The target was a peptidyl-prolyl cis-trans isomerase C from Planctomycetota.

Target sequence: MLRIQARHIQVSTPELANEVMTQWQQGASFDQLAQTYSECPTARQGGSLGEFGPGHMAPELEPVFIEGDIGSVYGPVATAHGYHLVEVTGRKDYP

Starting minibinder sequence: GPSKLELIEEIKDVIEKALNGEMSAEKTKKELVKRMDLLVEKIKPYDSEDVMNFIVSAEYVKKKKGALPPPFLVYLFNVLDRLFPMFNQ

Folding the sequences together gives this model.
Amino acid sequence: MLRIQARHIQVSTPELANEVMTQWQQGASFDQLAQTYSECPTARQGGSLGEFGPGHMAPELEPVFIEGDIGSVYGPVATAHGYHLVEVTGRKDYP
Amino acid sequence: GPSKLELIEEIKDVIEKALNGEMSAEKTKKELVKRMDLLVEKIKPYDSEDVMNFIVSAEYVKKKKGALPPPFLVYLFNVLDRLFPMFNQ
């Protein structure tokens, strides 16, 4: 049973998503960027989504959750809800 | 009326149906608001970060226009998983 831990930053424009990505690439912490910019209540916990299984998220995000390198930030990914920057923070397959 | 634990399980069931595409965006919001308001009233006296995260989530659900984002729904499900053992003897 595959379990994924991840965090995200959700913003309403691609321009802001690109700015946030640039700041992360320049060394800003993901959790501070989430608290500053994310429009989702997950911002209160640094963008943390907790633990979940595959198939629960928007299909645009699924490839990052399944195949993304732990510790890399991916995006912007467009969904019906805006633009997402996503980091997988853990991935384990439980018996 | 339903207990704290019953409300937690009912809210989780609505979330699962929404994530599985078994409930419309409009019905999801209606079913969540009704139950989340009741749960807030029962748990707001507790001084806990998980209680505050739930209260903030309930306000977001009321104010959010359109469909609730799946990442938020997953987050809310996990908040409820943390609340359950607080009230389970």
């Amino acid at each position: 049973m595959l379990r994924i831990q991840a965090r995200h930053i959700q913003v309403s424009t691609p321009e802001l998503a690109n700015e946030v990505m640039t700041q992360w690439q320049q060394g800003a912490s993901f959790d501070q960027l989430a608290q500053t910019y994310s429009e989702c209540p997950t911002a209160r916990q640094g963008g943390s989504l907790g633990e979940f299984g595959p198939g629960h998220m928007a299909p645009e995000l699924e490839p990052v959750f399944i195949e993304g390198d732990i510790g890399s930030v991916y995006g912007p990914v467009a969904t019906a809800h805006g633009y997402h920057l996503v980091e997988v923070t853990g991935r384990k397959d439980y018996p | 009326g339903p207990s704290k634990l019953e409300l937690i399980e009912e809210i989780k069931d609505v979330i699962e149906k929404a994530l599985n595409g078994e409930m419309s965006a409009e019905k999801t919001k209606k079913e969540l608001v009704k139950r989340m308001d009741l749960l807030v009233e029962k748990i707001k006296p507790y001084d806990s970060e998980d209680v505050m995260n739930f209260i903030v989530s309930a306000e977001y659900v009321k104010k959010k226009k359109g469909a609730l984002p799946p990442p938020f729904l997953v987050y809310l499900f996990n908040v409820l998983d943390r609340l359950f053992p607080m009230f389970n003897q």

No experiment stands behind the structures or binding outcomes described here; all are predictions.

The first mutant, N53Y/A67P/P71E, was predicted to improve binding greatly and became the parent sequence. On the binder's third helix, Tyr53 exchanged the asparagine's hydrogen bond to target Arg44 for packing against Arg44 and Gln45. In the following loop, Pro67 lost the alanine's backbone hydrogen bond to target His81. On the fourth helix, Glu71 kept the proline's contacts with target His8 and Met57, reached Leu61 and hydrogen-bonded to the Ala58 backbone, while binder Tyr75 gained a hydrogen bond to target Gln45. Glutamate plausibly suited its site by combining a stem that could pack with a tip that could accept a hydrogen bond, although the gain could not be assigned to any one substitution.

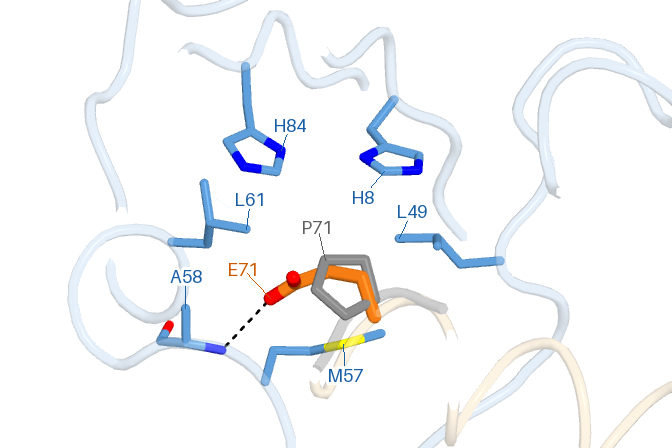
P71E among target His8, Met57, Ala58 and Leu61, with the old side chain in gray, the new one in orange and target residues in blue. Dashes in these pictures mark polar contacts in a single prediction; the discussion ignores those that don't recur across predictions.

L19K/E71W/V74I came out behind in the prediction. Binder Trp71 spread across more of the target, including Leu49, His81 and His84, and hydrogen-bonded to Gln10, but gave up the bond to the Ala58 backbone. Binder Ile74 kept the valine's contact with target Met57 but not Phe52, and position 19 on the first helix lost a marginal contact with target His56. The tryptophan's broader packing may not have repaid these losses.

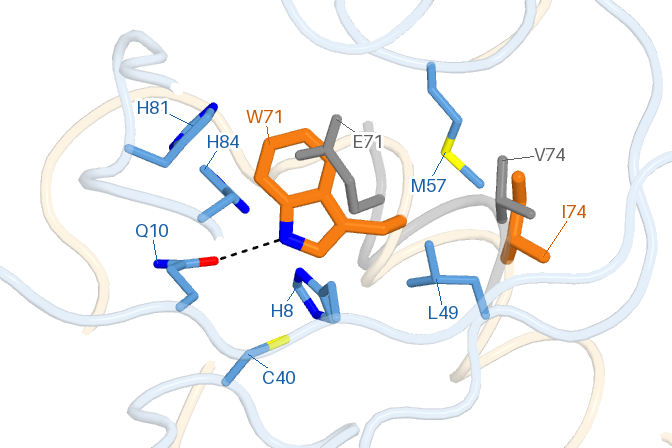
E71W and V74I with target His8, Gln10, Leu49, Met57, His81 and His84.

Y60M was computed to be strongly unfavorable. Tyr60, on the binder's third helix, had rested against target Pro41, and with methionine the binder could not be placed reliably. Aromatic rings stack well on proline, and a flexible thioether probably could not supply the same flat face.

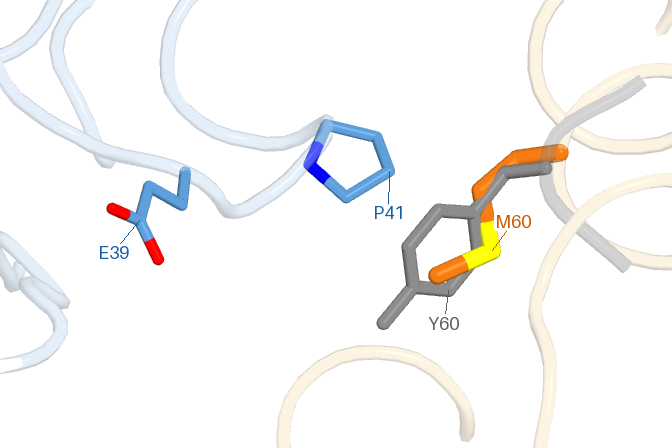
Y60M beside target Glu39 and Pro41.

With Y60K, the binder was much less likely to bind, by the model. No dependable bound arrangement emerged, so the lysine's contacts were unknown. That both a neutral and a charged flexible chain fared badly suggested that the tyrosine ring against target Pro41 mattered.

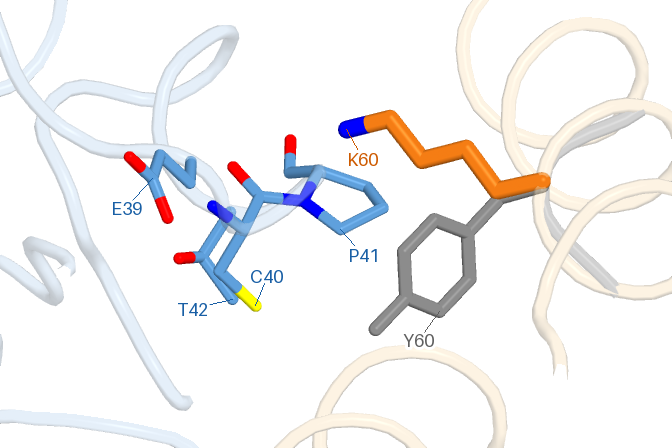
Y60K laid onto the parent sequence's pose, near target Glu39, Cys40, Pro41 and Thr42.

Y75T, on the fourth helix, was predicted to impair binding. The tyrosine had covered target Pro41, Thr42 and Gln45 and hydrogen-bonded to Gln45, whereas threonine reached only Thr42. Hydrogen bonds from binder Asn78 to the target Leu49 backbone and from binder Arg82 to target Gln45 also disappeared. Despite a new salt bridge between binder Glu49 and target Arg44, the short side chain apparently left this surface poorly covered.

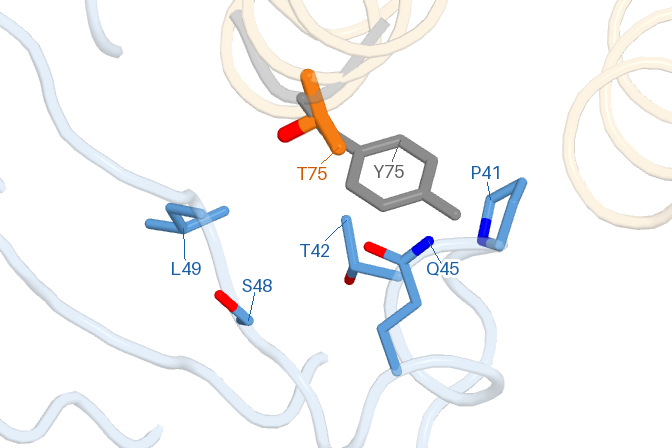
Y75T with target Pro41, Thr42, Gln45 and Leu49.

The mutant Y53H/V56L/K64D came out far behind the parent sequence in the prediction. Binder His53 still lay against target Arg44 and Gln45, adding a hydrogen bond to the latter as binder Tyr75 lost its own. Binder Leu56 kept the valine's contact with target Arg44, and loop position 64 lost only a faint contact with target His81. These modest changes did not explain so large a setback.

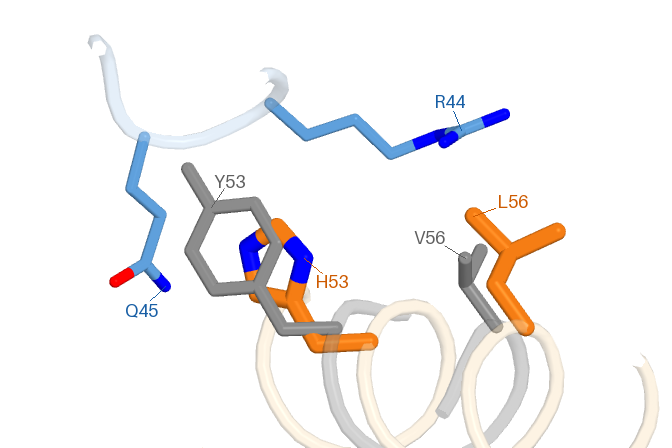
Y53H and V56L beside target Arg44 and Gln45.

E71I was predicted to impair binding severely, and left the binder without a reliable pose. Isoleucine is hydrophobic, like target Met57 and Leu61, but it is shorter than glutamate, branches near the backbone and has no side-chain group to bond with target Ala58. Together with the tryptophan mutant, this suggested a need for a slender chain ending in a hydrogen-bond acceptor.

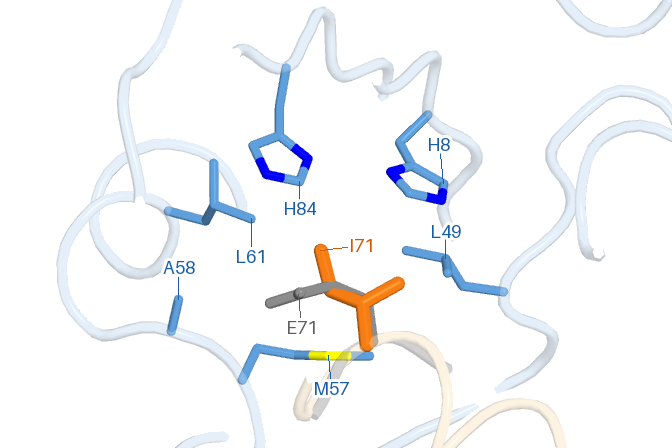
E71I among target His8, Met57, Ala58 and Leu61.

For Y53S/K64H/R82Y, the computed outcome was unfavorable. Binder Ser53 hydrogen-bonded to target Gln45 but lost the tyrosine's packing on Arg44 and Gln45. On the fourth helix, Tyr82 made no lasting contact where arginine had bonded to target Gln45, while binder His64, like the lysine, only grazed target His81. Either the lost packing or the lost arginine could have been responsible.

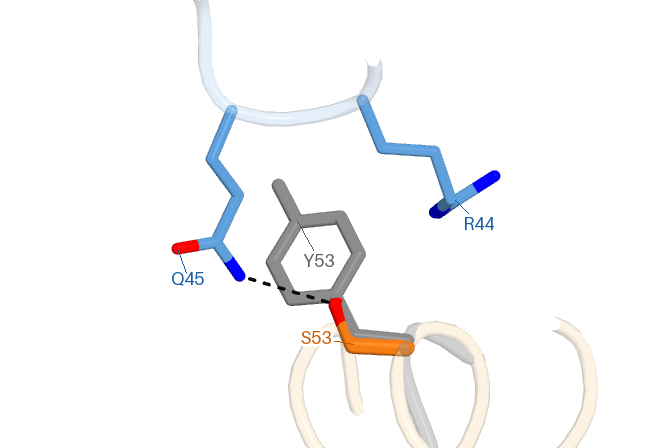
Y53S beside target Arg44 and Gln45.

P70Y made binding far less likely, by the model. Tyrosine touched the same target residues as proline, Met57 and Ala58, so the contacts offered no explanation. Proline often fits well at the start of a helix, and its rigidity may have helped to position the binder's fourth helix.

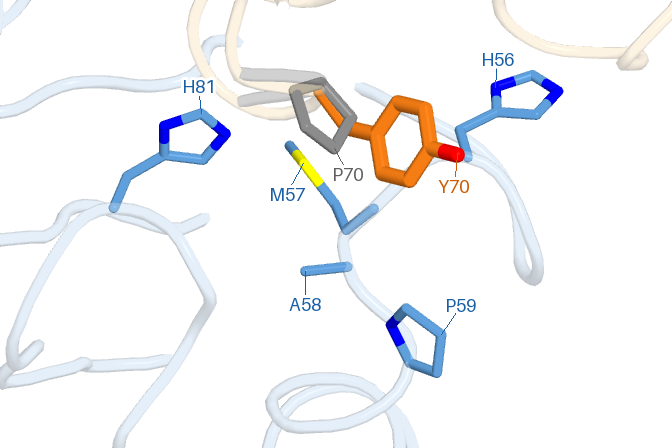
P70Y with target His56, Met57, Ala58 and His81.

L68Y came out ahead in the prediction and was carried into the parent sequence. This binder loop residue only brushed target His81, whether leucine or tyrosine. However, the neighboring Pro67 gained a backbone hydrogen bond to that histidine, while binder Tyr75 lost its bond to target Gln45. The benefit may therefore have been indirect, arising from the shape of the loop.

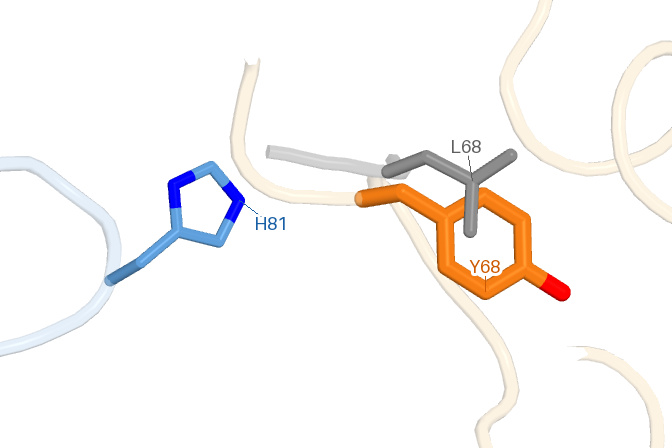
L68Y near target His81.

P70S was computed to be unfavorable relative to the new parent sequence. Serine kept the contact with target Met57 and hydrogen-bonded to the His56 backbone, but the packing on Ala58 was lost, as was the bond from binder Pro67 to target His81. With both a large and a small replacement falling behind, proline's constrained backbone seemed the likeliest asset at this position.

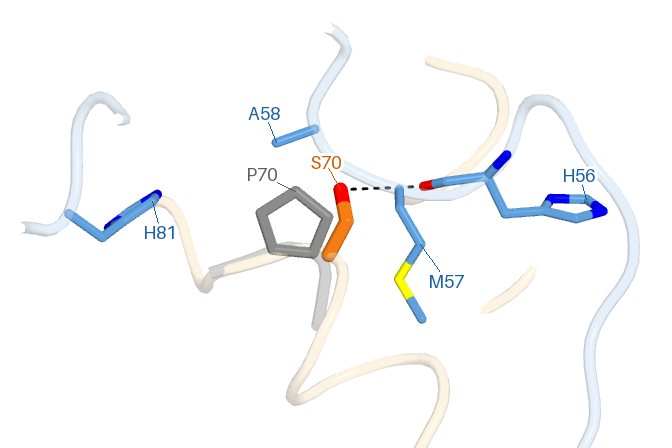
P70S with target His56, Met57, Ala58 and His81.

Y68F left predicted binding essentially unchanged, and the parent sequence kept its tyrosine. Phenylalanine likewise made only glancing contact with target His81, and the backbone bond from binder Pro67 disappeared. Neither that bond nor the hydroxyl appeared essential, pointing to the aromatic ring as the useful feature.

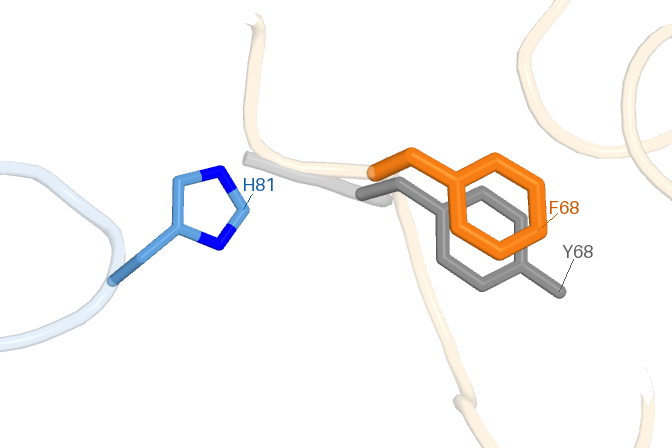
Y68F near target His81.

Y60F/P69T/N78M was predicted to impair binding greatly. In the parent sequence, Tyr60 had lain on target Pro41, binder Pro69 had met target His81, and binder Asn78 had hydrogen-bonded to the target backbone at Leu49 and Glu51. The mutant gave no trustworthy pose for comparison. Methionine cannot reproduce an amide's hydrogen bonds, but the missing tyrosine hydroxyl or a looser loop could equally have contributed.

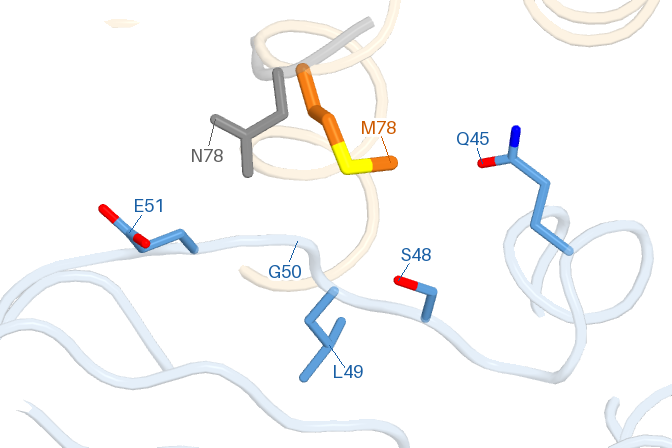
N78M beside target Leu49, Gly50 and Glu51.

The reversion Y53N came out behind in the prediction. Asparagine recovered its hydrogen bond to target Arg44, and binder Glu49 formed a salt bridge with the same arginine, but the packing on target Arg44 and Gln45 was gone. This isolated a benefit of binder Tyr53, probably from a broad ring lying across those long side chains.

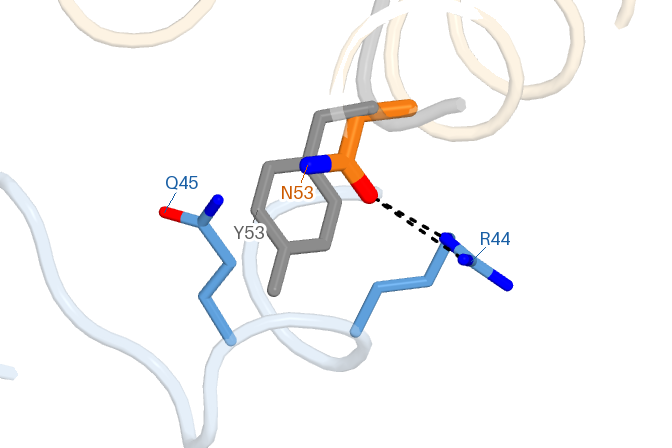
Y53N beside target Arg44 and Gln45.

F72L was computed to be favorable and joined the parent sequence. From the binder's fourth helix, phenylalanine had contacted target Pro41, whereas leucine met both Cys40 and Pro41. Binder Tyr75 also regained its hydrogen bond to target Gln45. The smaller side chain may have let the helix settle more snugly.

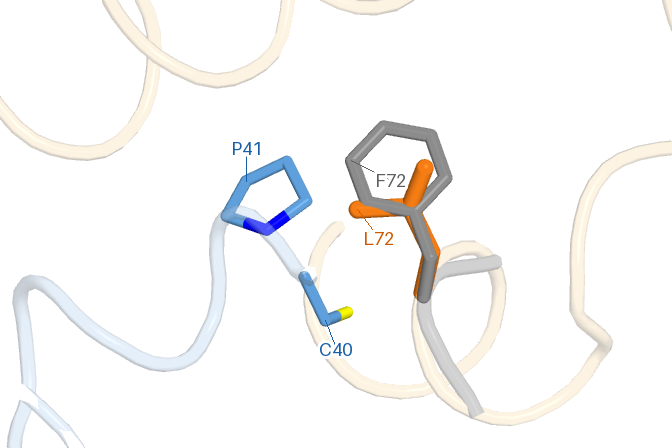
F72L against target Cys40 and Pro41.

By the model, L72I was far less likely to bind. Isoleucine touched target Cys40 and Pro41 just as leucine had, so the contacts did not account for the difference. Because the two are isomers, shape was the probable cause: a branch next to the backbone is less easily accommodated in a helix.

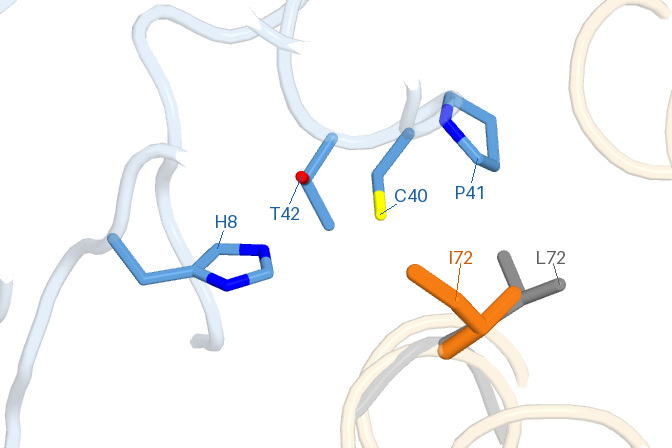
L72I with target His8, Cys40, Pro41 and Thr42.

The best design overall carried N53Y/A67P/L68Y/P71E/F72L. It came out far ahead of the starting sequence in the prediction, with a confidently modelled interface.

Final sequence: GPSKLELIEEIKDVIEKALNGEMSAEKTKKELVKRMDLLVEKIKPYDSEDVMYFIVSAEYVKKKKGPYPPELLVYLFNVLDRLFPMFNQ

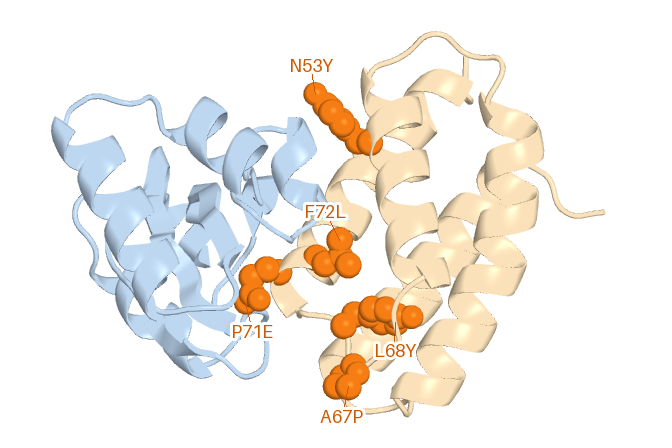
The final complex, with the target in pale blue, the binder in pale orange and the side chains of N53Y/A67P/L68Y/P71E/F72L as orange spheres.

Taken together, the predictions favored an interface carried by the binder's third and fourth helices. On the fourth, they preferred glutamate at 71, packing among target His8, Leu49, Met57 and Leu61 while bonding to the Ala58 backbone. It was best flanked by a rigid proline at 70, against target Met57, and a leucine at 72, against target Cys40 and Pro41. Tyrosines at binder positions 53, 60 and 75 covered the target surface from Pro41 to Gln45, and an aromatic residue at 68 helped despite little direct contact. Binder Pro69, Val74, Asn78 and Arg82 seemed worth keeping, although they were changed only in combination with other positions. The predictions disfavored flexible chains at 60, short polar residues at 53 or 75, isoleucine at 71 or 72, and replacement of the proline at 70. A new hydrogen bond or salt bridge did not make up for losing a well-placed ring.